Substitutions in a minibinder designed against an ArnR1-like winged helix-turn-helix protein

The target is the ArnR1-like winged helix-turn-helix domain-containing protein from Methanococcus voltae.

Target sequence: MNKSKIYKMISKEDFELLEDYTIFYKLLDDISYYKLLNNMYELDDYLSNSEISRYVLNNRLKTDMINTLLTLELINYKTHNKSIFSNKTSYKLSDFGKMVFEEYKKDKGYR

Starting binder sequence: MSREERIREASRNYIEAARILLKSGIISKEEYQEFLEELAEILSKKPEIKDPEKFVKEIEELLNQ

Computed backbone of the complex, before any changes:
Amino acid sequence: MNKSKIYKMISKEDFELLEDYTIFYKLLDDISYYKLLNNMYELDDYLSNSEISRYVLNNRLKTDMINTLLTLELINYKTHNKSIFSNKTSYKLSDFGKMVFEEYKKDKGYR
Amino acid sequence: MSREERIREASRNYIEAARILLKSGIISKEEYQEFLEELAEILSKKPEIKDPEKFVKEIEELLNQ
């Protein structure tokens, strides 16, 4: 059972052991990803799906960005019931995402 | 868990991240291969890994199926 679950969540320790974080920098070099993650970083709170729309041109790009960030485990989500008819999903920078963003800023000379 | 096993898990996660970036269109096929080569170079500096290129290829093959 434990061996069949060798695959683990992506973590800071993995990339510290390899001494290379640059694979995530390709994502952050994209201004749309950078602006979104920077806003999440400064707010340190959840952004609604509609608030994220302000950083992208259309819903297809938004969905692709959110799915990519979730799959890389750079963001977390939560779902909140607004009414018996609808749910709302919001997203926040994960602890791993914060670490990656901070390392990117240090390596690029940001504060 | 041994240091070699930790390096293997980290390498798998590195390759998985590269595959996600490739599928998302953030990097090209050429850039994906460059990341695999970079990983092999990183591993060449780890005494636990005897054949870095083979190590990377075996992980990639497992992830492919």

Every structure and reported effect comes from a model's prediction of the interface, not from measurement.

1. The substitution p.Ile7Phe, in the binder's first helix, ranks worse than the starting design. Ile7 only grazes target Leu17, and with phenylalanine the model cannot place the binder reliably. A rigid aromatic ring may fit poorly at this margin, but there are no dependable new contacts to show it. The starting sequence remains the working design.

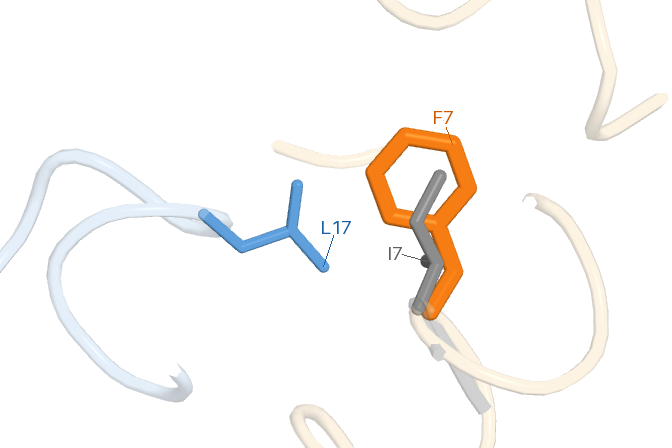
The p.Ile7Phe variant is overlaid on the earlier pose near target Leu17, with the old side chain gray, the new one orange and the target blue. Only one of the repeated predictions is pictured each time, with dashes for its possible hydrogen bonds; some don't hold up in repeat predictions, and the text doesn't count them.

2. Also in the first helix, p.Glu9Leu is computed to be favorable. Glu9 lies against target Lys8 and forms a salt bridge with it, whereas leucine merely brushes target Asp14. The bridge from binder Lys46 to target Glu19 disappears too. These contacts do not explain the gain, though they suggest that the Lys8 pairing is dispensable. Leu9 enters the working design.

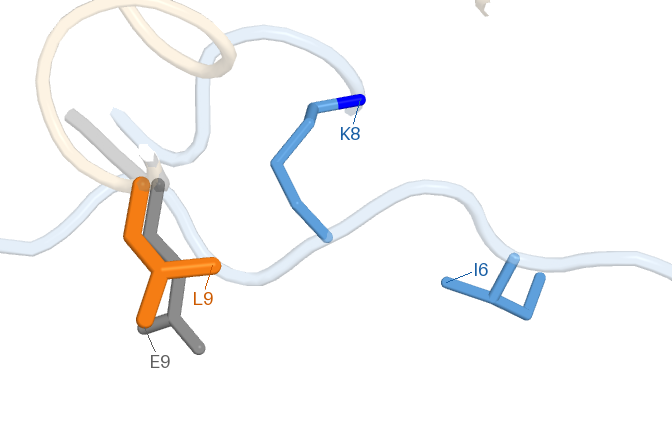
The p.Glu9Leu site is shown with target Ile6 and Lys8.

3. With p.Ala10Ile, the binder ranks worse. Ala10, in the first helix, rests against target Asp14 and Leu18, and isoleucine reaches Leu17 as well. The pose shifts, however: binder Arg6 gains a salt bridge to target Asp14, while binder Asn13 loses its hydrogen bond to that residue. The branched side chain probably needs more room than this site offers, so Ala10 stays.

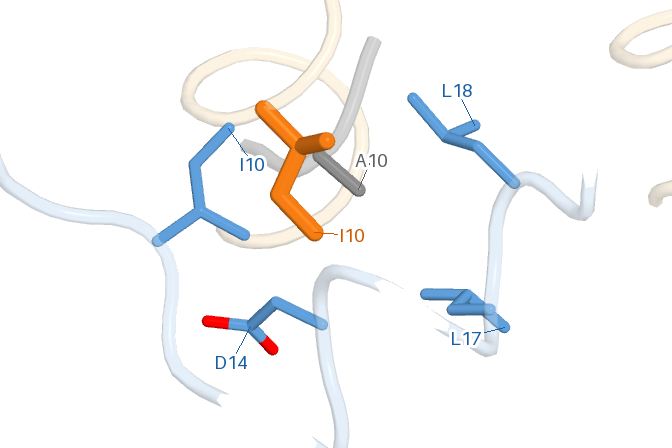
Target Ile10, Asp14, Leu17 and Leu18 are drawn around p.Ala10Ile.

4. The first-helix combination p.Asn13Gln + p.Glu16Leu + p.Ala17Ser ranks better. Asn13 touches target Ile10 and hydrogen-bonds to Asp14 and the Met9 backbone; the longer glutamine instead lies against target Ile6, Ile10 and Phe15. Binder position 16 gives up its contact with target Tyr7, while Ser17, still small, keeps alanine's contact with target Phe24. Salt bridges form from binder Arg6 to target Asp14 and from binder Lys46 to target Glu19. No single substitution can be credited, and all three are carried forward.

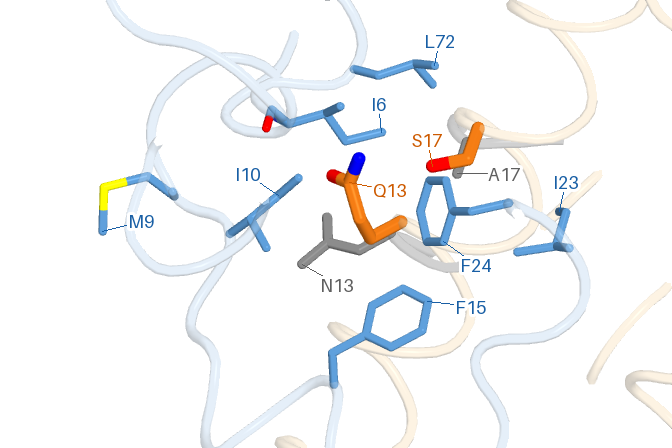
The p.Asn13Gln and p.Ala17Ser sites appear with target residues including Met9, Ile10, Phe15 and Phe24.

5. Near the start of the first helix, p.Arg3Ser is computed to be unfavorable. Arginine makes glancing contact with target Leu17, while the short serine has no consistent partner. The bridge between binder Lys46 and target Glu19 is also lost, but trial 2 improves despite that same loss, so the cause is uncertain. The working design keeps Arg3.

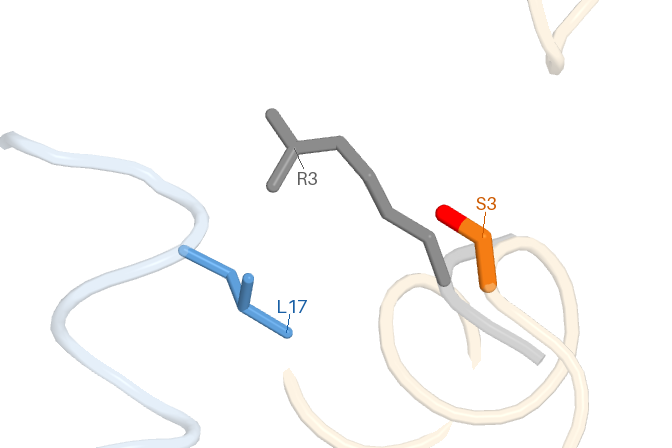
The p.Arg3Ser site is shown beside target Leu17.

6. Together, p.Leu9Glu + p.Phe35Tyr rank better and give the new working design. Leu9 has no stable target contact by now, and the restored glutamate sits near the like-charged target Asp14. In the second helix, Tyr35 retains phenylalanine's contact with target Ile23 but not with Lys26. Binder Arg6 loses its salt bridge, and binder Ile7 leaves target Leu17. Meanwhile, binder Gln13 gains contact with target Met9 and hydrogen bonds to Asp14 and the Ser11 backbone. This polar anchoring may account for the gain, although neither substitution is isolated.

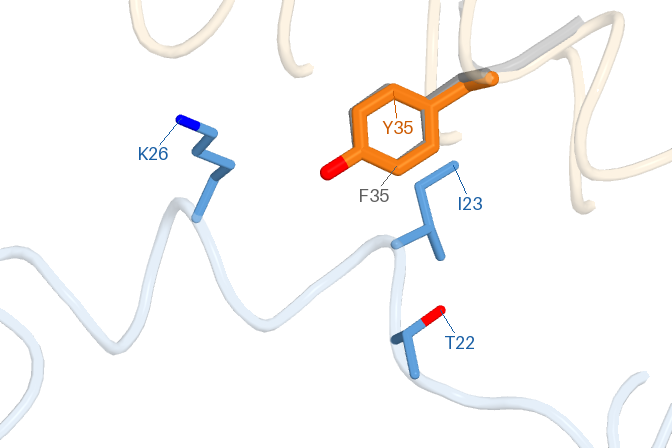
Target Thr22, Ile23 and Lys26 are shown around p.Phe35Tyr.

7. The substitution p.Tyr14Phe ranks far worse and is dropped. From the first helix, Tyr14 lies against a hydrophobic patch formed by target Phe15, Leu18 and Ile23. With phenylalanine the binder adopts a different pose, in which the ring meets target Ile6, Tyr7 and Leu18. Only a hydroxyl is removed, so that group appears to help fix the orientation, even though the working design shows no hydrogen bond from it to the target.

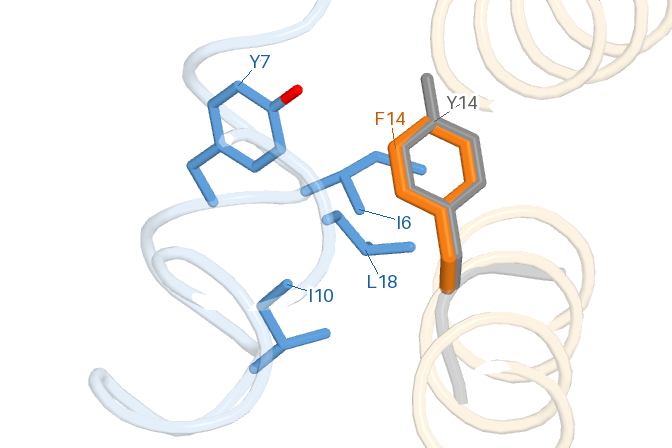
For p.Tyr14Phe, the old binder is overlaid on the new pose beside target Ile6, Tyr7, Ile10 and Leu18.

8. The set p.Ala18Gly + p.Ile26Thr + p.Leu39Ile is computed to be strongly unfavorable, and no reliable pose emerges. In the working design, which is kept, Ala18 skims target Ile23, the loop residue Ile26 nestles against target Lys26, Leu27 and Tyr33, and Leu39 in the second helix meets target Leu18. Glycine can destabilize a helix, threonine brings polarity to a largely nonpolar contact, and isoleucine branches closer to the backbone than leucine. Any of these could contribute.

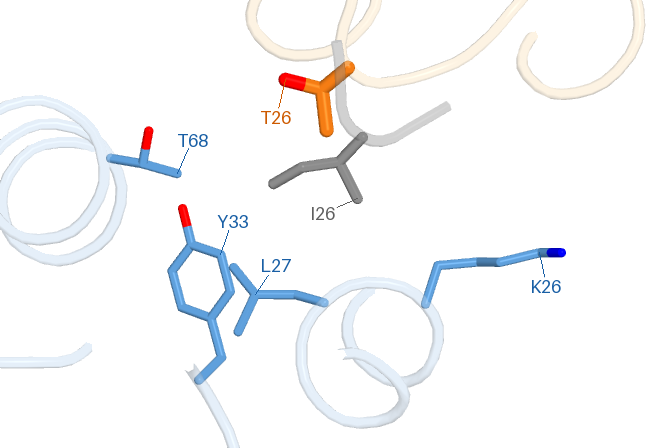
The variant carrying p.Ile26Thr is overlaid on the earlier pose near target Lys26, Leu27, Tyr33 and Thr68.

9. In the second helix, p.Glu31Leu + p.Tyr35Ser + p.Leu43Ile ranks worse. Leucine cannot keep the salt bridge from Glu31 to target Lys26, and serine scarcely reaches target Ile23, which the tyrosine ring covers. Binder position 43 remains on the fringe of target Leu18. Binder Ile26 also loses touch with target Lys26. A looser hold around Ile23 and Lys26 plausibly outweighs new first-helix contacts with target Asp14, Phe15 and Ile23. The working design is unchanged.

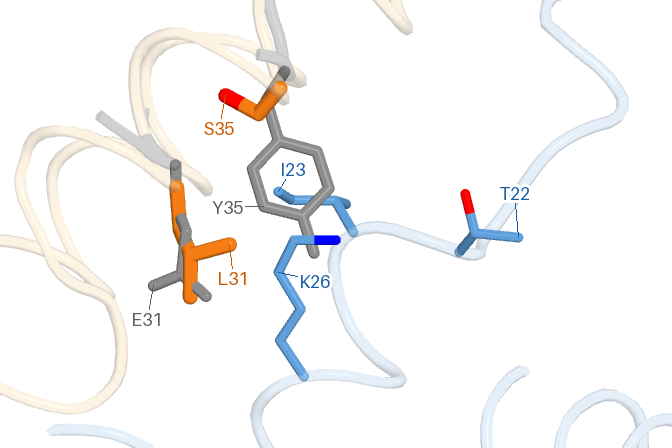
The p.Tyr35Ser and p.Glu31Leu sites are drawn with target Thr22, Ile23 and Lys26.

10. The pair p.Gln13Glu + p.Ser17Ile ranks much worse and is set aside. Glutamate matches glutamine in shape but lacks its hydrogen-bond donor: the bonds to target Asp14 and the Ser11 backbone vanish, leaving a negative charge beside Asp14. Ile17 extends beyond target Phe24 to Ile10, Phe15, Ile23 and Leu72. Either this added hydrophobic contact fails to offset the polar mismatch, or the extra bulk is itself a burden.

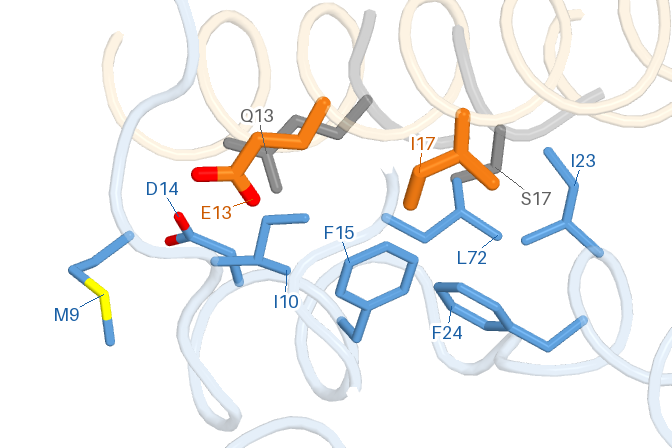
The p.Gln13Glu and p.Ser17Ile sites appear among target residues including Ile10, Asp14, Phe15 and Phe24.

11. The effect of p.Ala18Leu + p.Tyr35Ile is computed to be markedly unfavorable. The two positions trade roles at target Ile23, with Leu18 of the binder pressing against it and Ile35 hardly reaching it. Binder Tyr14 gains a hydrogen bond to target Asp20, but binder Gln13 loses its bond to the target Ser11 backbone and binder Lys46 its salt bridge. Covering Ile23 from the first helix may disturb the neighboring polar contacts. Neither substitution is retained.

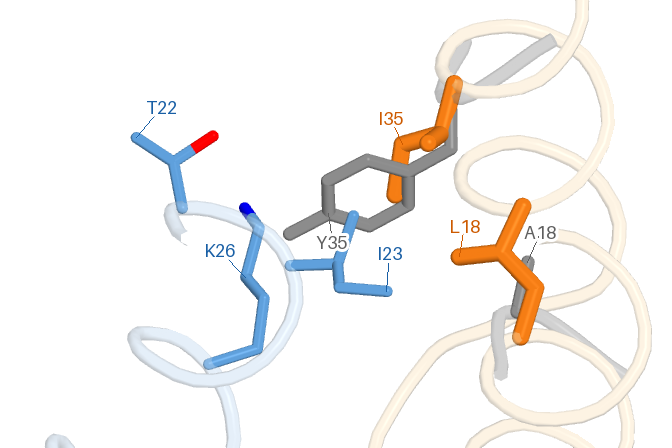
Target Thr22, Ile23 and Lys26 are shown with p.Tyr35Ile and p.Ala18Leu.

12. With p.Ser11Tyr + p.Ile42Asn, the design ranks far worse. In the first helix, tyrosine turns serine's faint contact with target Leu18 into a fuller one. In the second, Ile42 rests on target Leu18 and Asp20, whereas the polar asparagine just brushes Asp20. The pose shifts, and although binder Arg6 regains its salt bridge, binder Gln13 parts from target Met9 and the Ser11 backbone. Crowding or lost hydrophobic cover at Leu18 could be responsible. The working design stands.

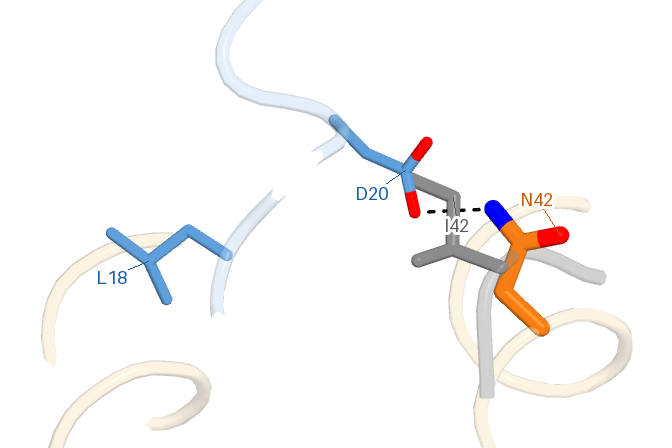
The p.Ile42Asn site is shown with target Leu18 and Asp20.

13. Chemically conservative, p.Ser24Thr + p.Ile26Val is computed to be strongly unfavorable. Ser24, late in the first helix, hydrogen-bonds to target Thr68; threonine touches that residue without forming the bond. In the adjoining loop, the shorter valine keeps target Lys26 and Leu27 but no longer reaches Tyr33. This region seems to demand precise geometry, though the two losses cannot be weighed separately. Ser24 and Ile26 stay.

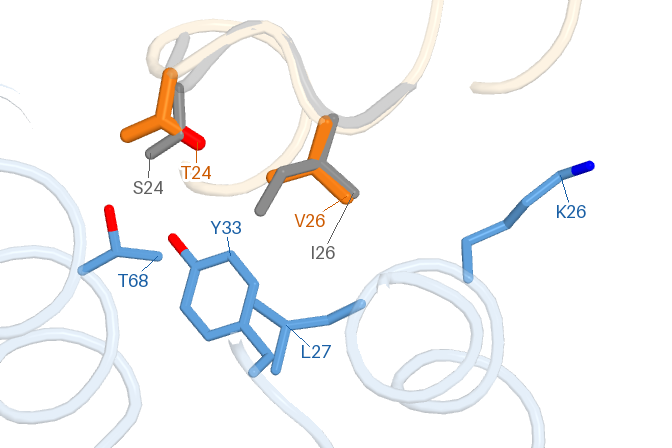
The p.Ile26Val and p.Ser24Thr sites appear with target Lys26, Leu27, Tyr33 and Thr68.

14. The combination p.Ala18Trp + p.Tyr35Leu ranks much worse and is discarded. Both original residues face target Ile23, alanine lightly and tyrosine more fully, and the variant has no trustworthy pose. Tryptophan may be too large for the space alanine occupies, and leucine may be a poor stand-in for a flat ring. Trial 11 fits this reading, but it too changes both positions at once.

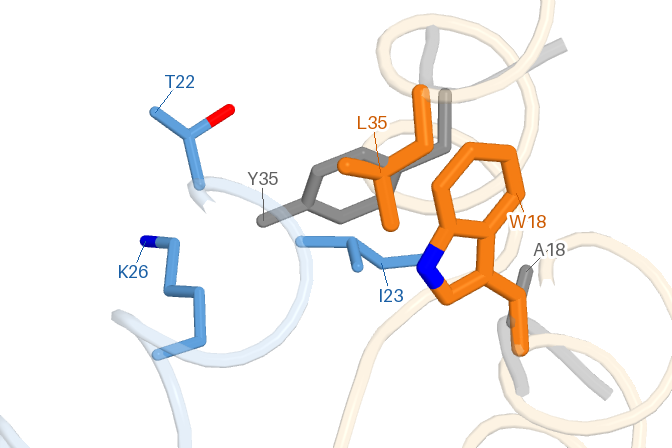
The variant with p.Tyr35Leu and p.Ala18Trp is overlaid on the earlier pose beside target Thr22, Ile23 and Lys26.

15. For p.Ala10Phe + p.Tyr35Thr, the computed effect is highly unfavorable. Ala10 sits against target Leu18 and Tyr35 against target Ile23, but the model finds no convincing placement for the variant. Phenylalanine may overfill a site where isoleucine already shifts the pose in trial 3, while threonine removes the ring at binder position 35. The working design keeps both original residues.

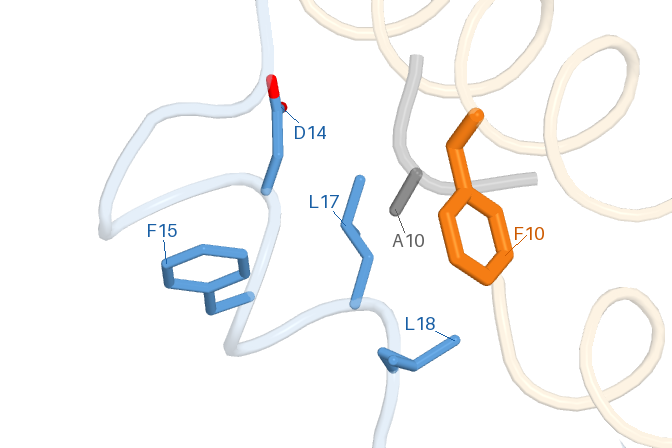
Target Asp14, Phe15, Leu17 and Leu18 are drawn around p.Ala10Phe.

16. The pair p.Gln13Ile + p.Glu31Tyr ranks far worse and is not adopted. Ile13 contacts target Tyr7, Ile10 and Phe15 and makes a backbone hydrogen bond to Tyr7, but its side chain cannot reproduce glutamine's bonds to target Ser11 and Asp14. Tyr31 lies against target Lys26 without the charge for a salt bridge. New links from binder Arg6 to target Asp14 and from binder Tyr35 to the target Ile23 backbone apparently do not compensate.

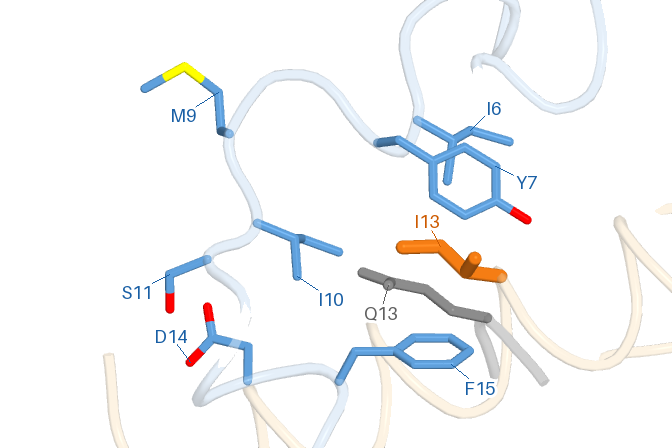
The p.Gln13Ile site appears with target residues including Tyr7, Ile10, Ser11, Asp14 and Phe15.

The best design overall comes from trial 6. It carries p.Asn13Gln + p.Glu16Leu + p.Ala17Ser + p.Phe35Tyr, with Glu9 restored, and ranks far better than the start, with a confidently predicted interface.

Final binder sequence: MSREERIREASRQYILSARILLKSGIISKEEYQEYLEELAEILSKKPEIKDPEKFVKEIEELLNQ

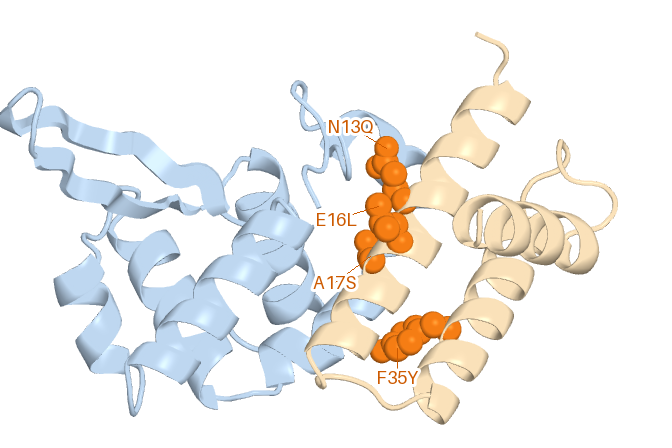
The final complex shows the target in pale blue, the binder in pale orange and the side chains that differ from the start as orange spheres.

The predictions favor a close-fitting hydrophobic face on the binder. Tyr14 covers target Phe15, Leu18 and Ile23, and is preferred to phenylalanine. An aromatic residue at position 35, tyrosine in the best design, also meets target Ile23. Aliphatic side chains supply much of the rest: Leu39 and Ile42 at target Leu18, Ile26 at target Lys26, Leu27 and Tyr33, and the untested Ile20 and Leu21 at target Thr71 and Leu72, and Ile23 and Leu27, respectively. Small residues appear to suit binder positions 10, 17 and 18.

Around this face, the favored polar groups are a neutral amide at binder position 13 for target Asp14 and the Ser11 backbone, Ser24 for target Thr68, and Glu31 for target Lys26. Binder Lys46 also pairs with target Glu19, though that bridge comes and goes. Much of this evidence rests on combined substitutions, so individual preferences are tentative.

The predictions argue against bulk at binder positions 7, 10 and 18, an acidic or purely hydrophobic residue at 13, shortening Ile26, and removing the ring at 35. Extra contacts alone are a poor guide, since several variants gain them while losing the pose or its hydrogen bonds, and rank worse.